# A minibinder against an Fe/B12 periplasmic-binding domain

The target was an Fe/B12 periplasmic-binding domain-containing protein from Actinomycetes: MDEKIAYGRQLIDDAKQRSSQVSEAERKRALIIFNYSNGTARVAGDTPFFGYYWLQTANAKNAAEGTSQGLAPVNAEQILAWDPDAVLIGGAGQANLTVDQVLNNSAEGLDLSGLRAVKDKQVYSNELGMWSWFIPNPDAPLVANWLGKTLYPDEFSDVDLVKQVKEYYKKIYNFDLSDDQAQDILRGSTS

The starting design was a minibinder of 65 residues: MTKEEKLEEMQEMIDIAQAKMLKYHAEQIKKNGDPEKAKAVQKKFQTKLMLSSPAYKKLVGLDDE

Here is the predicted structure of the unmutated complex.
């Protein structure tokens, strides 16, 4: 148990170190959408909470400027005004929102087609953490690396996420993922 | 509390959750021999953990202040 915890902590620290190389001018403004329902998105606010932790770990700016709630309820107009560089969606089962719904404007009441992130296809999710990558979860060390690779592919160019997920699952869970299984986890539910 | 202190507190929460969830997940794989069943049980565990936490309830707007 202690060895597995230390291994996981090292993976987080390595991801933080890589992300720290990104200069202030290059830091991405990211929006984390926790969930969506009936015209209201709950986004990670700019205050110490799990969204703040993840964005600090990834050396990213929070696009949700001026929010003081850990999860701030907002509409599409507010999200359009923030105009993030990237949109990160919580696990599809929890989020009630998929990457494809955002990219194709098929979630009623949430027309984000005007976002640069949508036009540039900078909308992401994953199924790390088995249910939710956003809250405390057993795959958190992989989430840290997924965030870094997603936002800063050049700084993470030597990181092979598929290999890393497979090694983590073997070491931590003694389970042999196939390449396809690891890719599905990292890609997340798209539809 | 400083932003740095808050980040360390959140790292500690992740370490604790990881330790508990890793052990529980490994036990379910041994018991069931099926990682997909272990994932389903893990989802129920995470849901129960979240709903039993006043701090989490407050954060997601489920608190009854």
């Amino acid at each position: 148990m202690d060895e597995k915890i230390a291994y996981g902590r090292q993976l987080i620290d390595d991801a933080k170190q890589r992300s720290s190389q990104v200069s202030e001018a290059e830091r991405k403004r990211a929006l984390i959408i926790f969930n969506y329902s009936n015209g209201t998105a709950r986004v990670a606010g700019d205050t110490p909470f799990f969204g703040y932790y993840w964005l600090q770990t990834a050396n990213a700016k929070n696009a949700a400027e001026g929010t003081s709630q850990g999860l701030a309820p907002v509409n599409a107009e507010q999200i359009l005004a923030w105009d993030p560089d990237a949109v990160l969606i919580g696990g599809a089962g929890q989020a009630n929102l998929t990457v494809d719904q955002v990219l194709n404007n098929s979630a009623e009441g949430l027309d984000l087609s005007g976002l640069r992130a949508v036009k540039d296809k900078q909308v992401y999710s994953n199924e790390l953490g088995m249910w939710s990558w956003f809250i405390p979860n057993p795959d958190a060390p992989l989430v840290a690396n997924w965030l870094g690779k997603t936002l800063y592919p050049d700084e993470f160019s030597d990181v092979d996420l598929v290999k890393q997920v497979k090694e983590y699952y073997k070491k931590i869970y003694n389970f042999d993922l196939s390449d396809d299984q690891a890719q599905d986890i990292l890609r997340g539910s798209t539809s | 509390m400083t932003k740095e202190e808050k980040l360390e507190e959140m790292q500690e929460m992740i370490d604790i959750a990881q330790a508990k969830m890793l052990k529980y997940h490994a036990e379910q794989i041994k018991k069931n021999g099926d990682p997909e069943k272990a994932k389903a049980v893990q989802k129920k565990f995470q849901t129960k953990l979240m709903l039993s936490s006043p701090a989490y309830k407050k954060l997601v707007g489920l608190d009854d202040e």

The site on the target combined helices and loops. It included an N-terminal helix bearing I5 and R9, an aromatic stretch from F49 to Y53, a long loop from E127 to D139, and a region around Y169, Y173 and F175. All structures and outcomes here were computed, and none was tested at the bench.

The starting design had no reliable docking position. Each variant was made from the best design so far, the parent sequence, and compared with it.

## Along the binder's helices

Relative to the parent sequence, E8Q + Q46D made the predicted interaction neither stronger nor weaker. The replacements removed a negative charge from helix 1 and added one to helix 2. The binder had no settled pose before or after, so this said little about either position, and neither change was kept.

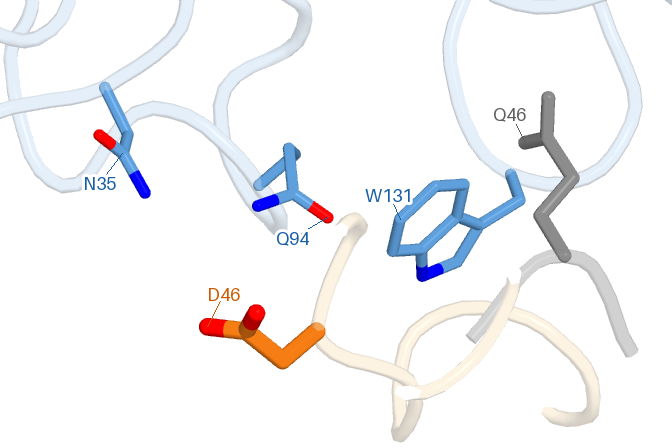
Q46D near target N35, Q94 and W131, with the old binder laid onto the new pose, the old side chain gray, the new one orange and target residues blue. These views use one predicted model apiece and draw its polar contacts as dashes; the description keeps to bonds found in a majority of the models.

L7Y + M50L had no appreciable effect on predicted binding. An aromatic ring on helix 1 and a branched side chain on helix 2 still left the binder's position uncertain, and the starting design remained the parent sequence.

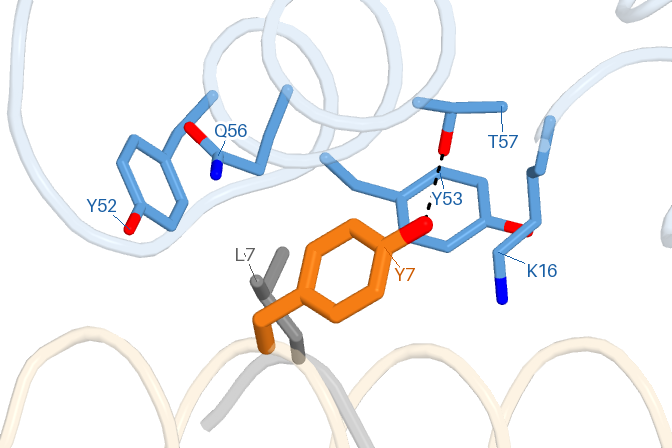
L7Y with target K16, Y52, Y53, Q56 and T57.

With L22V + Q42N included, the binder was predicted to outbind the parent sequence. A well-defined pose now emerged. V22, on helix 1, rested against target I172 and Y173, while N42, on helix 2, lay against target M130 and hydrogen-bonded to its backbone. Both side chains were a carbon shorter than before, which may have let the helices settle closer to the target, although their contributions could not be separated. Both were carried forward.

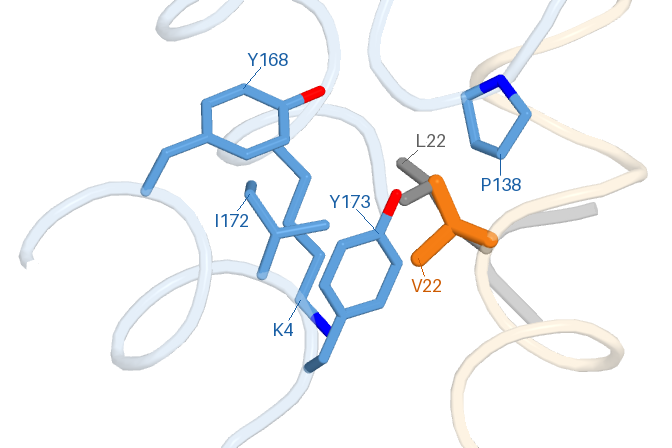
L22V with target K4, P138, Y168, I172 and Y173.

In the model, K3L + D15V appeared to compromise binding. On helix 1 of the parent sequence, K3 had packed against target Y52 and D15 had formed a salt bridge with target R9. With both made hydrophobic, the pose became uncertain again. Valine cannot pair with arginine, so the lost salt bridge was a plausible cause, but K3L may have contributed. The variant was dropped.

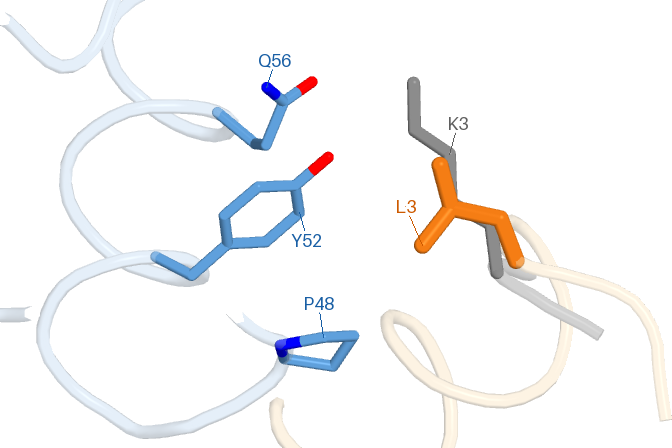
K3L with target P48, Y52 and Q56.

Following Y56L + L62R, the complex showed essentially unchanged predicted binding. On helix 3, Y56 had touched target F50 and I135, whereas the smaller leucine reached only F50. In the binder's tail, L62 had leaned on target F34, and arginine found no lasting partner. These contacts seemed dispensable at this stage, but the parent sequence stayed as it was.

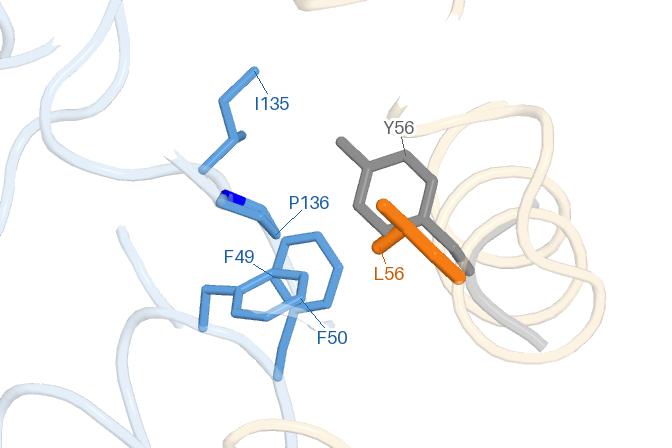
Y56L with target F49, F50, I135 and P136.

## Helix 1 and the surfaces beneath it

The Q18M replacement boosted predicted affinity for the target. Midway along helix 1, glutamine had hydrogen-bonded to target Y168 and the backbone of P138, and packed against P138 and P141. Methionine gave up the hydrogen bonds, kept P138 and reached target K4 and I5. Binder H25 also lost touch with target P138.

A buried amide has to shed its water, so its hydrogen bonds may yield little net gain. A flexible nonpolar side chain probably suited this space between a proline and an isoleucine better. Q18M joined the parent sequence.

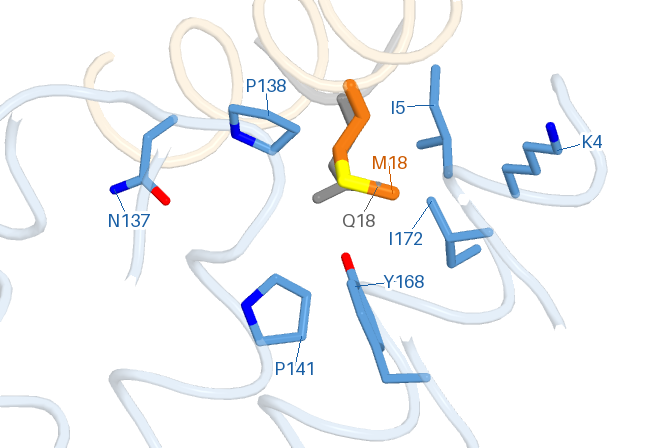
Q18M with target K4, I5, P138, P141 and Y168.

K6Y + D34S left the modelled interaction about as strong as that of the parent sequence. Near the start of helix 1, K6 had touched only target P48. Tyrosine spread over P48, F49 and Y52 and hydrogen-bonded to the backbone of F49 and F50. Position 34, in the loop after helix 1, only grazed target F175 and Q181 as either residue.

Elsewhere, binder M50 gained target I135, but M10 lost target F49 and the backbone of G33 lost its hydrogen bond to target Q181. The gains and losses may have cancelled, and the pair was not kept.

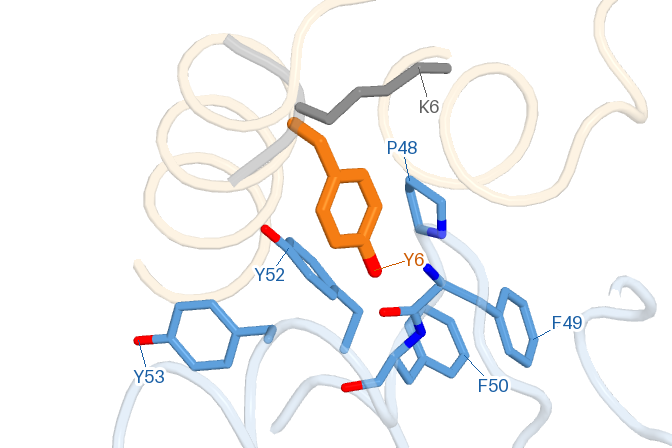
K6Y with target P48, F49, F50, Y52 and Y53.

I29L + F45Y had no real effect on computed binding. At the far end of helix 1, leucine lay against target Y169, Y173 and F175 just as isoleucine had. On helix 2, tyrosine kept phenylalanine's contact with target M130. Binder P35 slipped away from target Y169, but these conservative replacements otherwise changed little, and neither was adopted here.

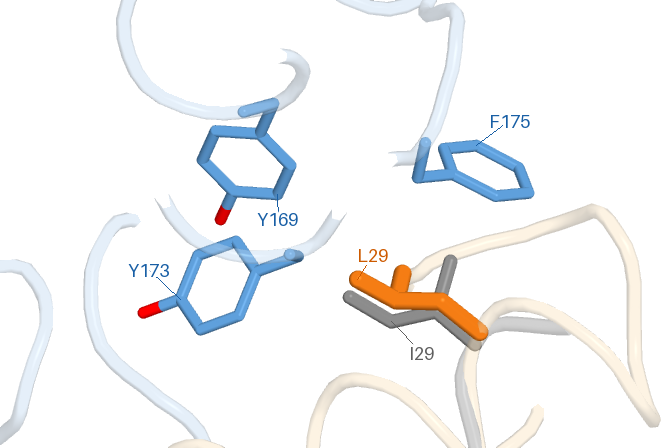
I29L with target Y169, Y173 and F175.

With K6Y alone, the binder was expected to underperform the parent sequence. This time the tyrosine touched only target P48, as lysine had, so its earlier network was not reproduced. Binder Q46 gained contacts with target W131 and I135, and M50 with target F50. However, Y24 lost target M130, and the hydrogen bonds from G33 to target Q181 and from K39 to the target G129 backbone disappeared.

K6 was retained. The comparison with K6Y + D34S hinted that serine at 34 had offset a cost of the tyrosine.

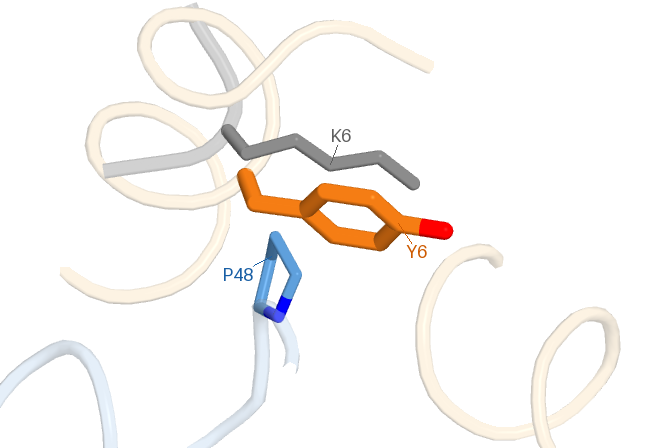
K6Y beside target P48.

In the calculations, H25K + I29L appeared to boost binding. On helix 1, H25 had simply packed against target M130 and Y173. Lysine kept those contacts, added Y169, formed a salt bridge with D139 and hydrogen-bonded to Y169 and the G129 backbone. L29 met the same target aromatics as I29. Binder Q46 gained packing and a hydrogen bond with target W131, and V60 reached target F50, while P35, K39 and F45 each gave up a contact.

Lysine's hydrocarbon stem can lie along aromatic rings while its amine reaches polar partners. Since I29L had been neutral alongside F45Y, H25K was the likelier source of the gain, though it was never tried alone. Both entered the parent sequence.

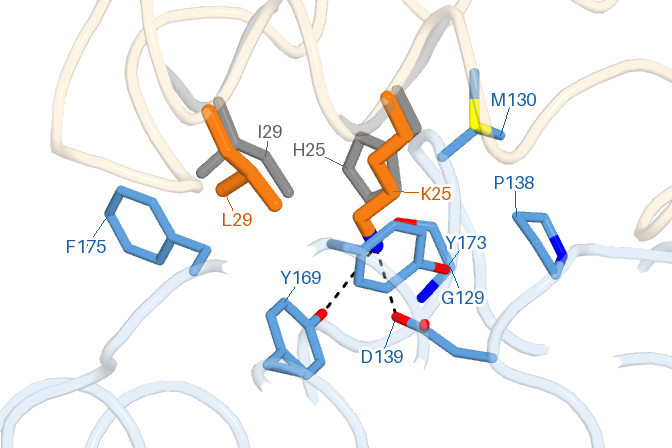
H25K + I29L with target G129, M130, D139, Y169, Y173 and F175.

Following K25R, the complex showed about the same predicted binding. Arginine still packed against target M130 and Y173, but made none of lysine's polar contacts. Binder A17 gained target P136, F45 regained target M130, and Q46 shifted its hydrogen bond to the backbone of target W131 while losing some packing. Lysine's salt bridge was therefore apparently not essential, and a long, positively charged side chain may have been enough. K25 stayed.

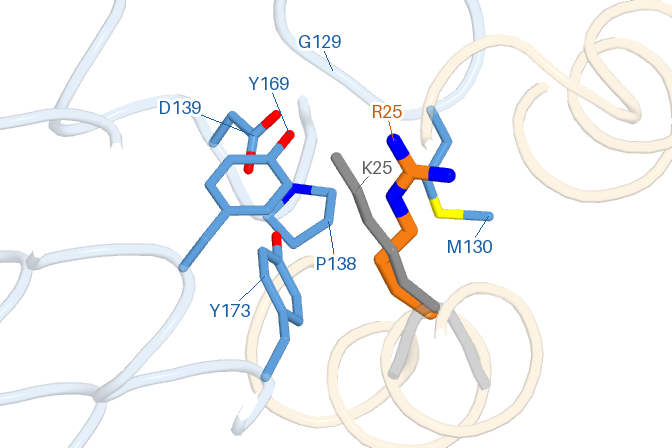
K25R with target G129, M130, D139, Y169 and Y173.

The L29F replacement compromised predicted affinity. Phenylalanine touched the same target residues as leucine, Y169, Y173 and F175, but the neighbouring part of the binder came away: G33 lost its hydrogen bond to target Q181, and P35 lost target L177 and I185. New contacts from binder A17 and F45 did not compensate. The larger, rigid ring may have propped this end of the binder off the surface, and L29 was kept.

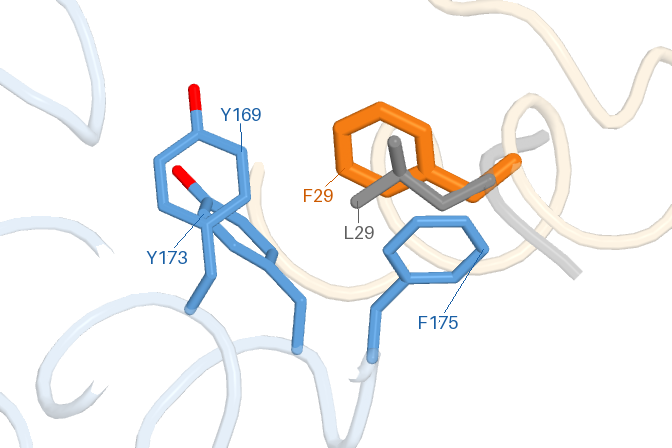
L29F with target Y169, Y173 and F175.

## The edges of the interface

Relative to the parent sequence, Q11D + L59K made the predicted interaction weaker. On helix 1, Q11 had packed against target R9 and hydrogen-bonded to Y53. Aspartate kept the bond to Y53 and formed a salt bridge with target K16. On helix 3, L59 had rested on target F50, whereas lysine moved to F49.

Binder I14 lost target P136 and G33 lost target Q181, although A17 and F45 picked up contacts. Putting a charge against phenylalanines was a plausible cost, but either replacement could have been responsible. Neither was kept.

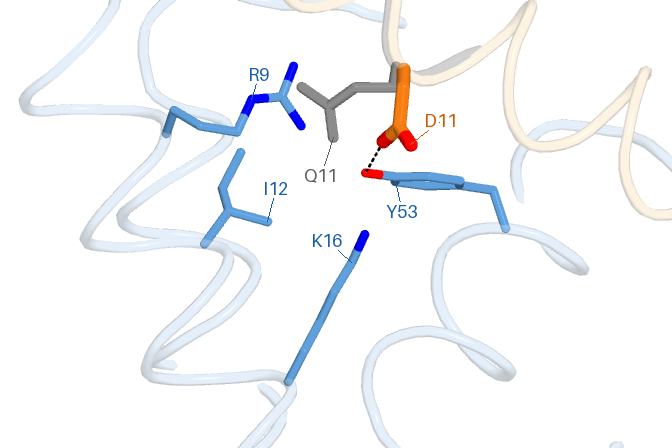
Q11D with target R9, I12, K16 and Y53.

K3M + G33N weakened modelled binding. Methionine packed against target Y52 as lysine had, but asparagine at 33 made no steady contact, and the backbone hydrogen bond to target Q181 was gone. Binder I14 and P35 also lost target P136 and I185, respectively. Glycine allows backbone shapes that are harder for other residues, so the loop may have been distorted, though K3M could not be excluded as a cause. The variant was set aside.

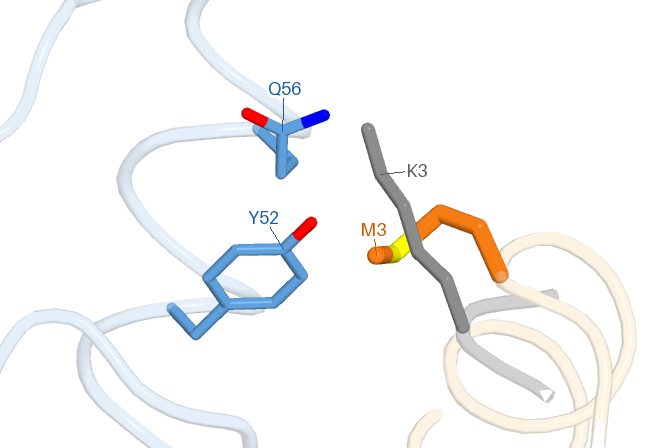
K3M with target Y52 and Q56.

With Q11D + K43M included, the binder was predicted to fall short of the parent sequence. D11 now formed salt bridges with target R9 and K16 while still bonding to Y53, and M43 on helix 2 lay against target W131 as lysine had. Along helix 1, however, K3 lost target Y52, L7 lost target Q56 and D15 lost target I5.

Both variants containing Q11D thus gained ion pairs but lost packing along this helix. The shorter aspartate may have pulled it out of position, although that replacement was never isolated. Q11 and K43 remained.

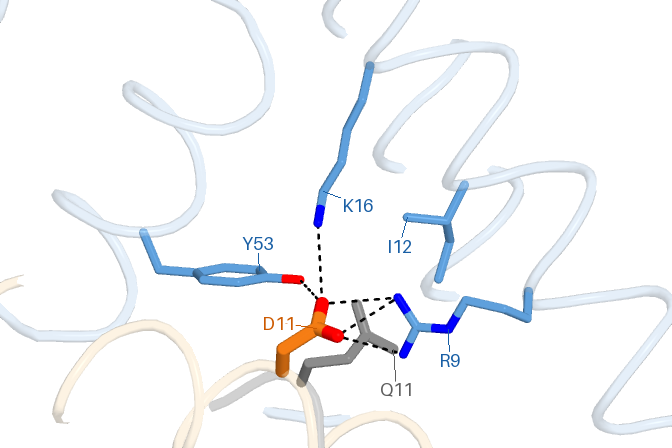
Q11D with target R9, I12, K16 and Y53.

## Helix 2 and its neighbours

In the model, L29H + Q46D appeared to compromise binding severely. Histidine at 29 kept target Y169 and F175 but lost Y173. Q46 had packed against target M130, W131 and I135 and hydrogen-bonded to W131 and the P136 backbone, whereas aspartate held none of these. Binder G33 and P35 also lost target Q181 and I185.

Aspartate is shorter, costly to bury and unable to donate a hydrogen bond to a backbone carbonyl, while histidine is more polar than leucine. Both probably mattered, and both were rejected. Q46D had seemed harmless earlier, but there had then been no defined interface to disrupt.

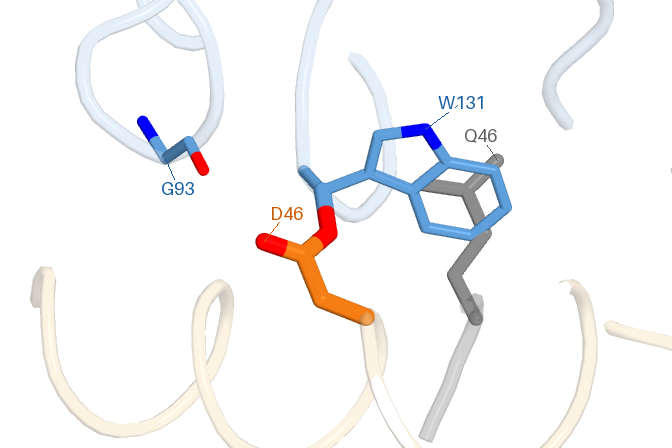
Q46D near target G93 and W131, with the old binder laid onto the new pose.

Following D34S + V41K, the complex showed improved predicted binding. Local contacts did not explain this: S34 only brushed target F175 and Q181, as aspartate had, and position 41 on helix 2 had no steady target partner before or after. Farther away, binder L59 gained target F34 and L71, while Y24 and V60 lost packing and K39 lost a salt bridge to target E127.

The more positive charge or a subtle change in the binder's shape might have helped. A benefit from D34S would fit the K6Y comparison, but V41K could also have contributed. Both were carried forward.

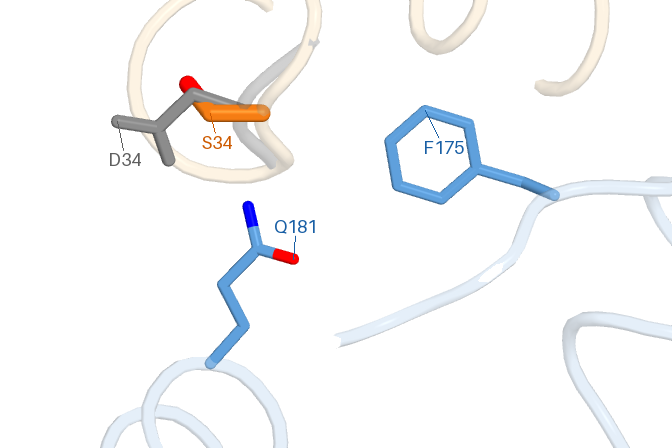
D34S with target F175 and Q181.

The Q46R + L59I pair compromised computed affinity. Arginine still touched target W131 and found a hydrogen bond to Q94, but it lost glutamine's packing on M130 and its bonds to W131 and the P136 backbone. Isoleucine at 59 kept target F49 and F50 and added P136, while losing F34, L71 and I135. Binder I14, G33 and K43 also lost contacts, as A17, Y24 and P35 gained others.

Arginine was probably too long for glutamine's niche, and isoleucine, which branches closer to the backbone, may have lacked leucine's reach. The parent sequence was retained.

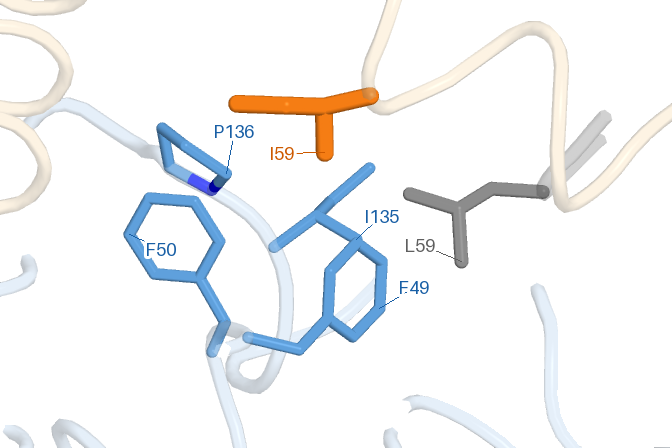
L59I with target F49, F50, I135 and P136, with the old binder laid onto the new pose.

## The whole interface

The best design carried Q18M + L22V + H25K + I29L + D34S + V41K + Q42N. It had a well-defined interface and was predicted to bind far better than the starting design.

Its sequence was: MTKEEKLEEMQEMIDIAMAKMVKYKAEQLKKNGSPEKAKAKNKKFQTKLMLSSPAYKKLVGLDDE

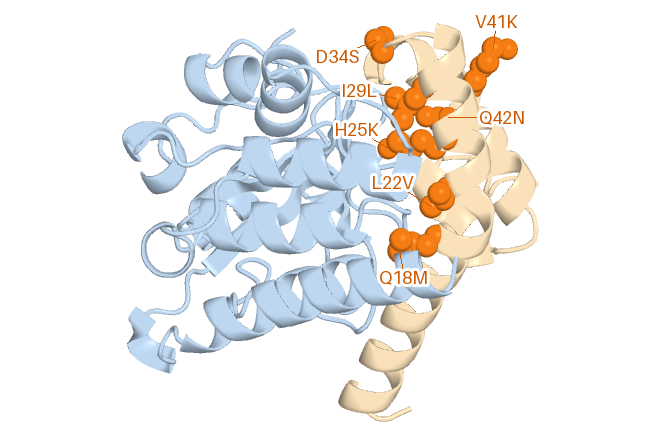
The final complex, with the target pale blue, the binder pale orange and the side chains that differ from the start as orange spheres.

The predictions favored a largely nonpolar face along helix 1. Binder L7, M10, M13 and I14 covered the target's F49 to Y53 stretch and P136. Methionine at 18, the clearest individual gain, lay between target I5 and P138. A small valine at 22 and a leucine at 29 met the target's cluster around Y173, with lysine or arginine at 25 between them. On helix 3, leucine at 59 fitted among target F34, F49, F50, L71 and I135.

The favored polar groups were neutral amides at binder 42 and 46, bonding to the target's M130 to P136 loop, glutamine at 11 beside target Y53, and aspartate at 15 opposite target R9. Glycine at 33 let the backbone reach target Q181, and serine at 34 with lysine at 41 helped as a pair, for unclear reasons.

The models argued against phenylalanine at 29 and tyrosine alone at 6. Less directly, since these came with other replacements, they disfavored histidine at 29, a charge at 46 or 59, aspartate at 11, and the loss of D15 or G33. Overall, they favored side chains that kept the binder seated along its whole length over those that added a local contact while loosening it elsewhere.